The target, a NifU N-terminal domain protein of the NIF iron-sulfur cluster assembly system in Pseudomonadota: MYRRTVLEHSRHPRNFRRLDAPDRIAEGFNPLCGDKITVYLDLGEKSIQAITFEGTGCAISLASASMMMEAIQGRPLSEAGEMAQRAQDMFQNNAESAAQIDIEELQALGGVRAYPSRIKCATLAWKTLQAALNDATGAAQVSTE

The starting binder: RDNLEEFLDDLEEIFREAKDRARENGDDEDVVALYEQYIEGVEVIKSNDELRELFFEAAEEYAGDPNFFRILLDYIDLLYILAIYDQ

Predicted complex (target, then binder):
Amino acid sequence: MYRRTVLEHSRHPRNFRRLDAPDRIAEGFNPLCGDKITVYLDLGEKSIQAITFEGTGCAISLASASMMMEAIQGRPLSEAGEMAQRAQDMFQNNAESAAQIDIEELQALGGVRAYPSRIKCATLAWKTLQAALNDATGAAQVSTE
Amino acid sequence: RDNLEEFLDDLEEIFREAKDRARENGDDEDVVALYEQYIEGVEVIKSNDELRELFFEAAEEYAGDPNFFRILLDYIDLLYILAIYDQ
């Protein structure tokens, strides 16, 4: 049920494309496994009008990024930042943060806590989004190290 | 399918041999642990009908891809994580 949906996100990621002339752009890199993604934002008045991404990565990182696209599209900027922090907290440290996440498919990736070498695969997209939201001057770069 | 189930058995054997080689060579504990994780992932997939079906669907989709084995390793990891979440 939710497992098939997660695999669908990895196989056919949502919003997997470049944006021309984005309002914000950030590039995230996981040096341990070589995953690299670029997140593109077009901003509306106080919201994310469009969010897309490109990159290469493992199935976990692609599924996480694809779910991020659905979770963040159209949201107020303040909510997007909070969601990015909650997602990272859920993956890295705190199973109790999972109760604050409404998306069951995303919560299912919380299994990475038992598999520490893969935690950074799950967090990469959300760290990259956070960098794009925080850097008004252009191309932000972030590493999971 | 019999060939695909035999494929899982073959994968598990490959990982066990790689683990044994890593120990014999004195490789890092992280390398041994990696192979142990793949072995556990294969065993979990073999024991669950839904996970077997999902794994075989991925294998069929990526058959012929030059990165086929790397992609299968990725899906072993993903399916294992999803199985842990249910527990």

The site centers on the target's N-terminal helix, where Val6 and Leu7 sit among Tyr2, Arg3, Arg4, Ser10 and Arg11. It continues across Cys58, Ala59 and Ile60 to the stretch from Gln107 to Arg118. The binder meets it mainly with helices 3 and 4, plus a little of helix 2. All structures and binding outcomes here come from calculation, with no experiment behind them. Mutations are always in the binder, and each candidate is built on and compared with the running best, initially the starting sequence.

The first candidate is Asp77Gln, in helix 4. Asp77 forms a salt bridge with the target's Arg118 and lies against its Tyr115, hydrogen-bonding to it. Predicted binding is essentially unchanged, so the starting design stays. Gln77 leaves Tyr115 but touches and hydrogen-bonds to Arg118, which suggests a neutral polar group can replace the charge.

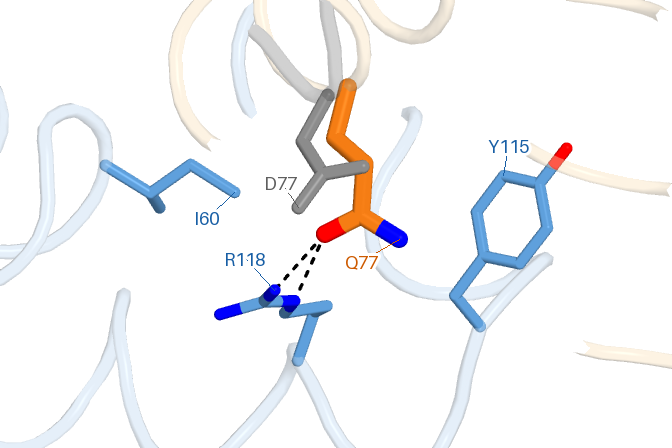
Asp77Gln near the target's Ile60, Tyr115 and Arg118, with the old side chain gray, the new one orange and target residues blue. These views use one predicted model apiece and draw its polar contacts as dashes; the text counts only contacts that most of the models share.

Next comes Glu61Asn/Leu78Phe/Leu82Met. Glu61, in helix 3, pairs with the target's Arg11. In helix 4, Leu78 sits among the target's Val6, Leu7, Ala59 and Ile60, while Leu82 touches Arg3, Val6 and Ala108. The combination is expected to hurt and is dropped. The binder cannot be placed reliably, so its new contacts are unknown. A ring may crowd the Leu78 pocket, but the lost charge or the methionine could also be responsible.

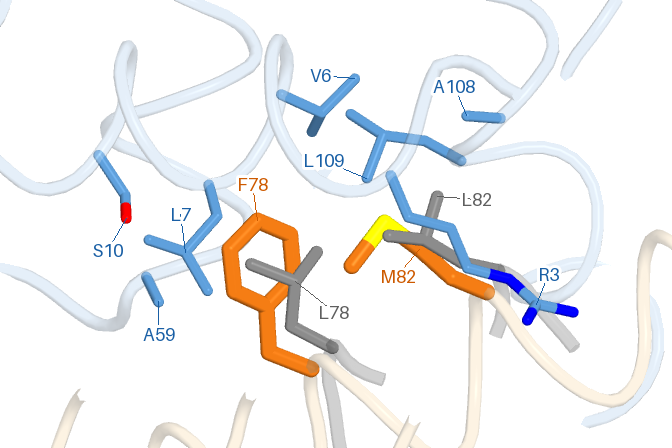
Leu78Phe and Leu82Met with the target's Arg3, Val6, Leu7, Ala59 and Ala108.

In Leu34Thr/Leu51Phe/Ile81Val, Leu34 of helix 2 has no lasting target contact, Leu51 of helix 3 leans on the target's Arg3, and Ile81 of helix 4 meets Ile60, Leu109, Gly111, Val112 and Tyr115. Predicted binding is stronger, and this becomes the running best. Thr34 stays off the interface, Phe51 keeps Arg3, and Val81 gives up only Ile60. The binder's Ile84 now reaches the target's Gly111, while Asp86 loses some contact with Tyr2. A ring is a good partner for arginine, and valine may let the helix settle closer, though neither is tested alone.

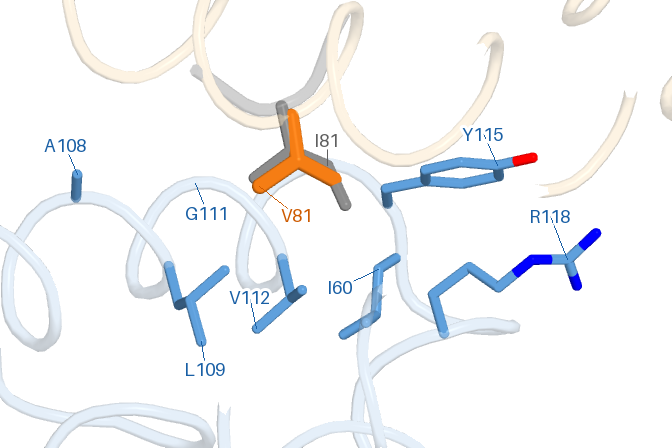
Ile81Val with the target's Ile60, Leu109, Gly111, Val112 and Tyr115.

Phe51Lys/Asp77Ser/Leu78Ala replaces the ring beside the target's Arg3, the acid paired with Arg118 and the leucine in the hydrophobic pocket. It is predicted to destabilize the complex severely and is discarded. No dependable binding geometry emerges. Plausibly, alanine leaves a cavity and lysine repels Arg3.

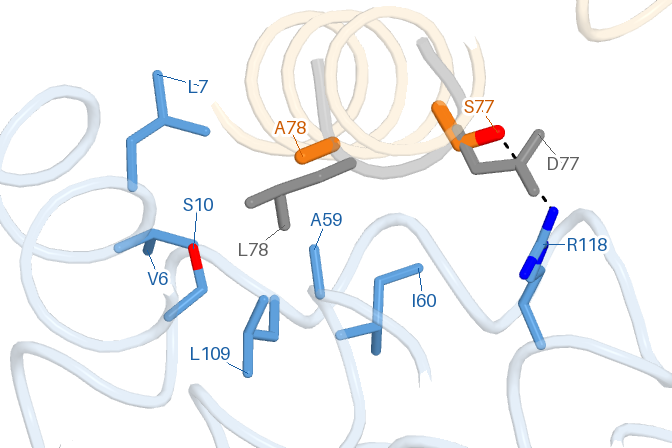
Leu78Ala and Asp77Ser with the target's Val6, Leu7, Ala59, Ile60 and Arg118.

Then there is Ala58Val/Tyr80Leu. The binder's Ala58, in helix 3, only grazes the target's Arg11, and Tyr80, in helix 4, rests against Tyr115. The pair is expected to help, and both carry forward. Val58 makes proper contact with Arg11, and Leu80 stays on Tyr115. That target ring also changes partners, leaving the binder's Asp77 and Val81 for Ile84 and a hydrogen bond with Glu40. The gain could come from better coverage of Arg11, from this rearrangement, or both.

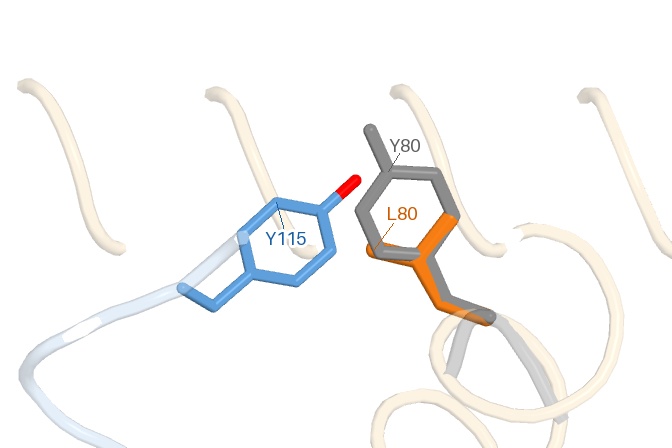
Tyr80Leu beside the target's Tyr115.

Glu50Thr/Glu61Leu changes helix 3 acids that form salt bridges with the target's Arg3 and Arg11, respectively. Predicted binding is weaker, so neither is kept. Both replacements merely brush their arginines, and Arg11 also loses its salt bridge to the binder's Glu57 and its backbone hydrogen bond to Tyr75. Removing negative charge opposite such a basic helix is the likely cost.

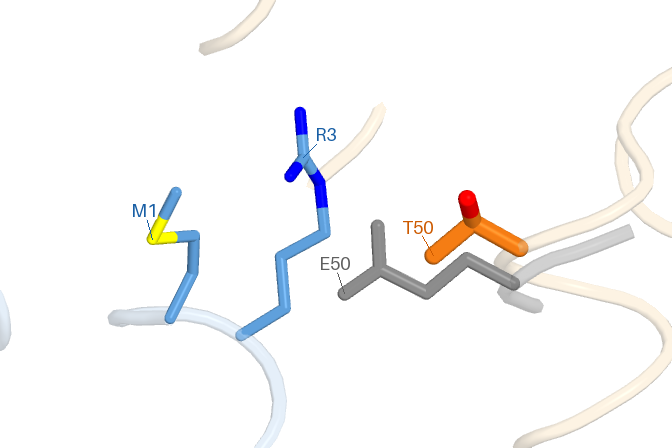
Glu50Thr beside the target's Met1 and Arg3.

Val81Leu/Asp86Gln alters helix 4, where Val81 touches the target's Leu109, Gly111 and Val112, and Asp86 hydrogen-bonds to Tyr2 and pairs with Arg3. This is predicted to destabilize the complex and is set aside. Leu81 trades Leu109 for Ile60, while the binder's Leu78 loses Ile60 and Ile84 loses Gly111. Gln86 keeps the hydrogen bond but cannot form the salt bridge. Extra bulk at 81 and lost charge at 86 are both reasonable suspects.

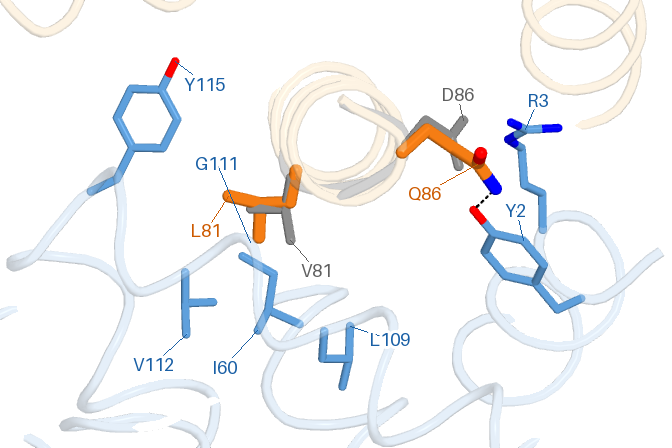
Val81Leu and Asp86Gln with the target's Tyr2, Arg3, Ile60, Leu109, Gly111 and Val112.

Asp86Glu lengthens that same partner of the target's Tyr2 and Arg3 by a methylene. It is predicted to stabilize the complex and joins the running best. Glu86 keeps the hydrogen bond and salt bridge and also lies against Tyr2, while the binder's Asn48 gains a hydrogen bond to Arg3. The credit belongs to this one mutation, probably because the extra reach adds packing without sacrificing charge.

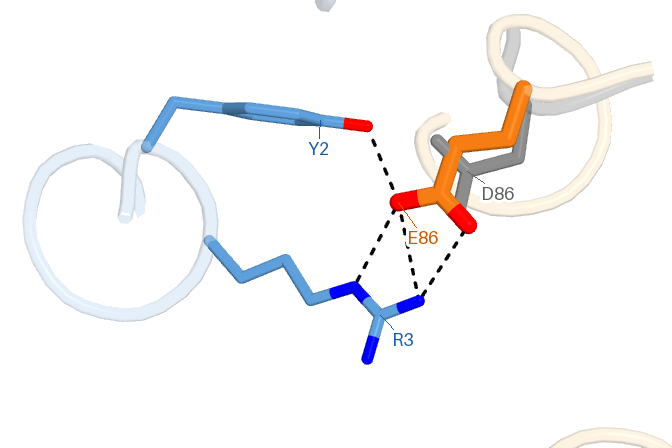
Asp86Glu beside the target's Tyr2 and Arg3.

Asn48Asp/Asp77Gln/Ile84Ala follows. Asn48 is the loop residue hydrogen-bonded to the target's Arg3, Asp77 pairs with Arg118, and Ile84 covers Gly111 and Tyr115. Predicted binding strengthens, and all three are adopted. Asp48 forms a salt bridge with Arg3, Gln77 rests against Arg118, and Ala84 just skims Gly111, Ala114 and Tyr115. Since Asp77Gln alone made little difference earlier, the added charge at 48 is an appealing explanation, although reduced bulk at 84 may contribute.

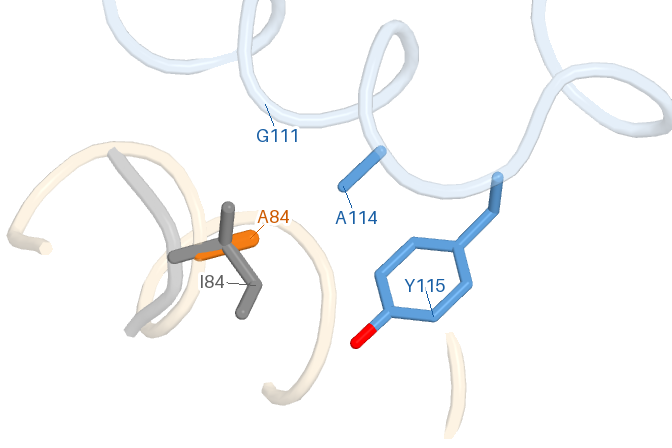
Ile84Ala with the target's Gly111, Ala114 and Tyr115.

With Phe51His/Leu54Ser/Gln77Tyr, the outgoing residues are Phe51 on the target's Arg3, Gln77 on Arg118, and Leu54, which spans Arg3, Arg4 and Leu7 from helix 3. Predicted binding is much weaker, and the candidate is rejected. His51 touches and hydrogen-bonds to Arg3, and Tyr77 reaches both Tyr115 and Arg118. Ser54, however, hardly reaches even Leu7, and the binder's Leu78 loses Ile60. Lost hydrophobic coverage likely outweighs the additions.

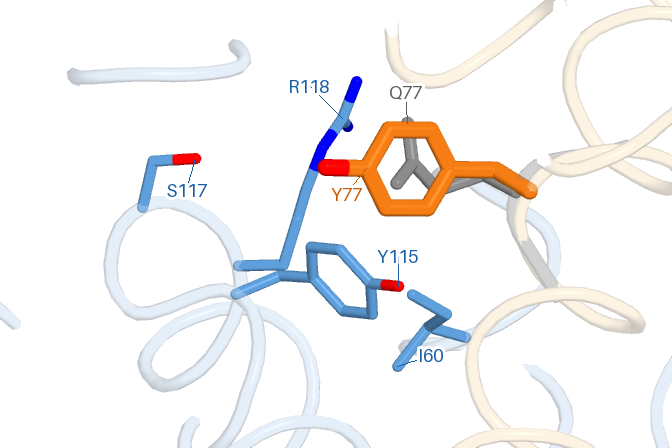
Gln77Tyr with the target's Ile60, Tyr115, Ser117 and Arg118.

Asp10Glu/Asp30His/Tyr85Ala combines changes away from the interface, in helices 1 and 2, with removal of a helix 4 ring that touches the target's Tyr2, Gln107 and Ala108. Predicted binding holds about level, and the running best stands. Glu10 and His30 remain uninvolved, and Ala85 retains only Ala108. The binder's Glu86 also loses the target's Tyr2, and Val58 loses Arg11. The contacts don't explain why this costs so little, but the ring appears dispensable.

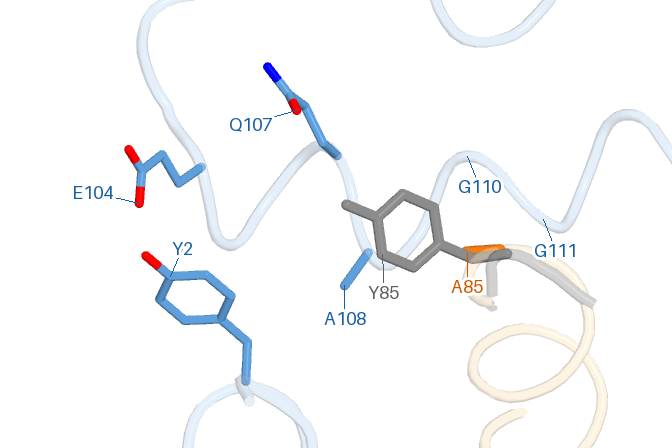
Tyr85Ala with the target's Tyr2, Gln107 and Ala108.

In Glu61Asp/Asp74Glu/Leu78Lys, Glu61 is paired with the target's Arg11, Asp74 of helix 4 touches Cys58 and Ala59, and Leu78 fills the hydrophobic pocket. This is expected to hurt badly and goes no further. Asp61 keeps its salt bridge, while Glu74 loses Ala59. Lys78 retains the leucine's neighbors and hydrogen-bonds to the target's Ser10 and Val6 backbone, but the binder's Tyr75 loses its own bond to Ser10. Those new bonds probably cannot repay the cost of burying a charge.

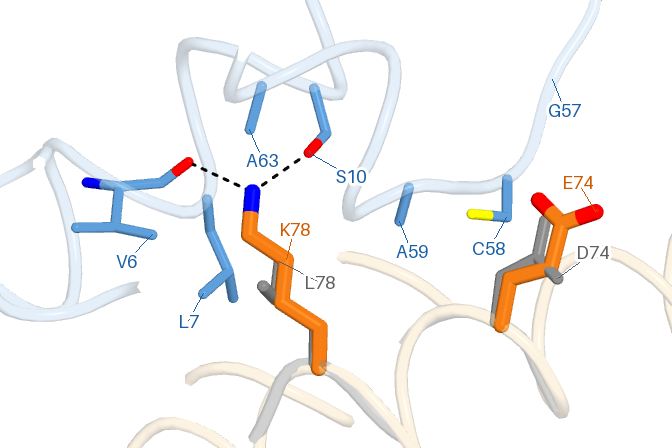
Leu78Lys and Asp74Glu with the target's Val6, Leu7, Ser10, Cys58 and Ala59.

Glu50Ala/Leu78Val/Leu80Met changes a salt-bridge partner of the target's Arg3, the pocket leucine and the leucine on Tyr115. The complex is predicted to be less stable, so the mutations are dropped. Met80 still touches Tyr115, but Ala50 scarcely meets Arg3 and Val78 reaches only Ala59. An underfilled pocket and a missing ion pair could each account for it.

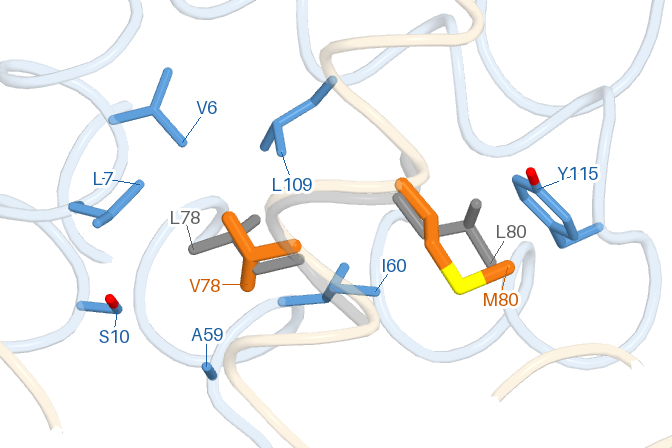
Leu78Val and Leu80Met with the target's Val6, Leu7, Ala59, Ile60 and Tyr115.

Gln37Trp replaces a helix 2 residue lying against the target's Tyr115. Predicted binding weakens, and glutamine stays. Trp37 keeps Tyr115 and adds Ser117, so the contacts offer no clear explanation. Perhaps the bulky ring fits awkwardly at this polar edge.

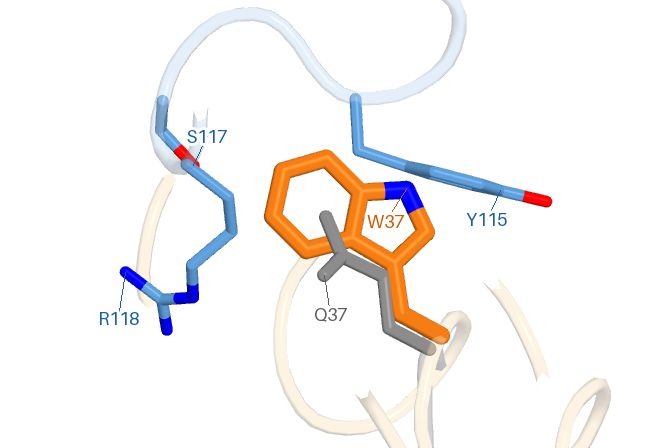
Gln37Trp with the target's Tyr115, Ser117 and Arg118.

Glu50Asp/Leu54Ile/Gln77Pro again involves Glu50 at the target's Arg3, Leu54 across Arg3, Arg4 and Leu7, and Gln77 at Arg118. It is expected to hurt and is not retained. Asp50 pairs with Arg3 and Arg4 but loses glutamate's packing, while Ile54 and Pro77 keep their predecessors' partners. The binder's Gln37 gains hydrogen bonds to Ser117 and Arg118, but Glu57 and Val58 lose Arg11, and Tyr75 loses its hydrogen bond to Ser10. Proline may distort helix 4, or the helix 3 changes may shift the fit.

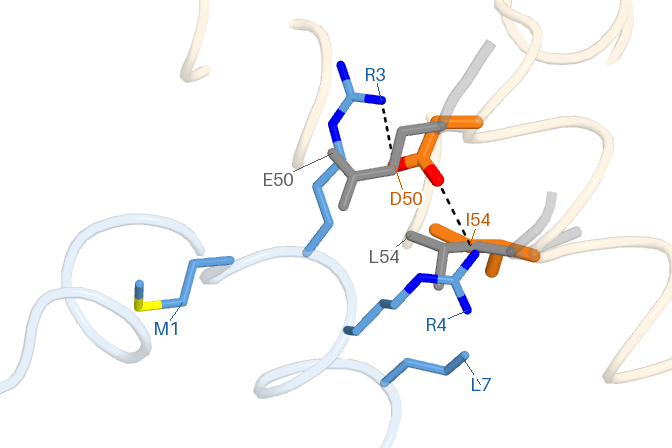
Leu54Ile and Glu50Asp with the target's Met1, Arg3, Arg4 and Leu7.

Glu50Gln/Glu86Leu swaps acids that both pair with the target's Arg3, with Glu86 also bonded to Tyr2. Predicted binding is weaker, leaving the running best unchanged. Gln50 still touches and hydrogen-bonds to Arg3, whereas Leu86 keeps only nonpolar contact with Tyr2. Preserving shape without charge seems insufficient around this arginine.

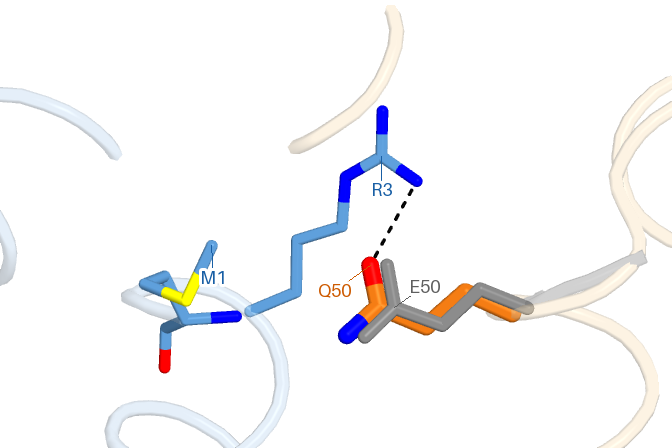
Glu50Gln beside the target's Met1 and Arg3.

Tyr75Phe/Leu79Lys/Tyr85Leu lies wholly in helix 4. Tyr75 touches the target's Leu7, Ser10, Arg11 and Ala59, hydrogen-bonding to Ser10 and the Arg11 backbone. Leu79 rests on Leu7, and Tyr85 meets Tyr2, Gln107 and Ala108. The set is predicted to destabilize the complex greatly and is discarded, with no trustworthy placement to inspect. Because position 85 tolerated alanine, suspicion falls mainly on the missing hydroxyl at 75 and the new charge beside Leu7.

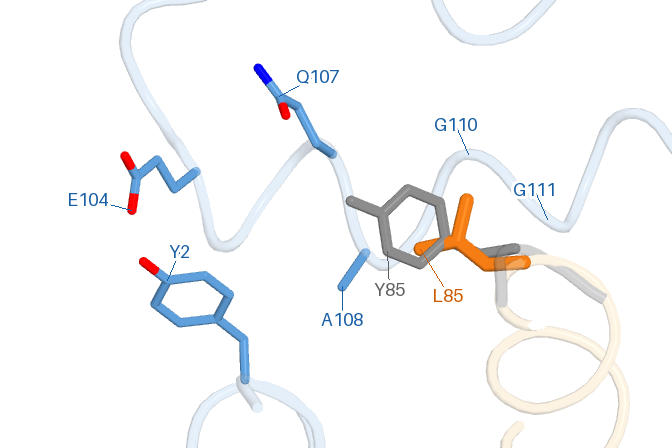
Tyr85Leu with the target's Tyr2, Gln107 and Ala108.

The overall best carries Leu34Thr/Asn48Asp/Leu51Phe/Ala58Val/Asp77Gln/Tyr80Leu/Ile81Val/Ile84Ala/Asp86Glu. Its interface is modelled with confidence, and its predicted binding is far stronger than the start's.

Its sequence: RDNLEEFLDDLEEIFREAKDRARENGDDEDVVATYEQYIEGVEVIKSDDEFRELFFEVAEEYAGDPNFFRILLDYIQLLLVLAAYEQ

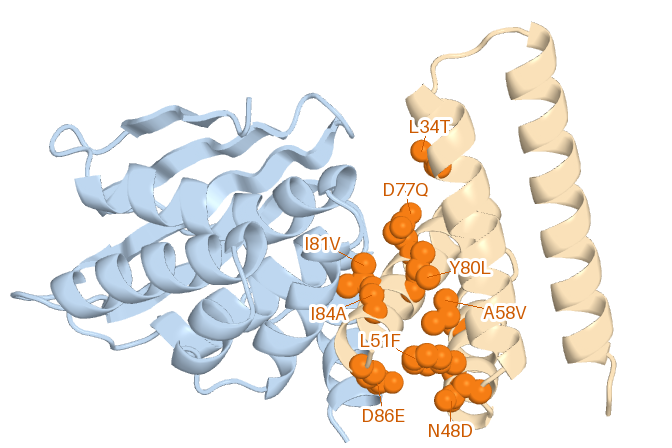
The whole final complex, with the target pale blue, the binder pale orange and side chains that differ from the start shown as orange spheres.

For this target, the predictions favor a hydrophobic center bordered by acids, with the caveat that most mutations are tested in groups. The binder's Leu78 fits the pocket formed by the target's Val6, Leu7, Ala59 and Ile60, and every candidate making it smaller, aromatic or charged has weaker predicted binding. Leu54, Leu79 and Leu82 extend that center, and Tyr75 adds hydrogen bonds to the target's Ser10 and Arg11 backbone.

Around the target's Arg3, the favored binder residues are Asp48, Glu50, Phe51 and Glu86, with the clearest evidence for glutamate over aspartate at 86. The binder's Glu57 pairs with Arg4 and Arg11, and Glu61 and Val58 also attend Arg11. Toward the target's Gly111 and Tyr115, the predictions favor modest side chains such as Leu80, Val81 and Ala84, while position 77 accepts neutral glutamine and Tyr85 looks optional. They argue against neutralizing the acids facing the N-terminal helix, putting lysine in or near the hydrophobic center, proline within helix 4, and tryptophan at 37.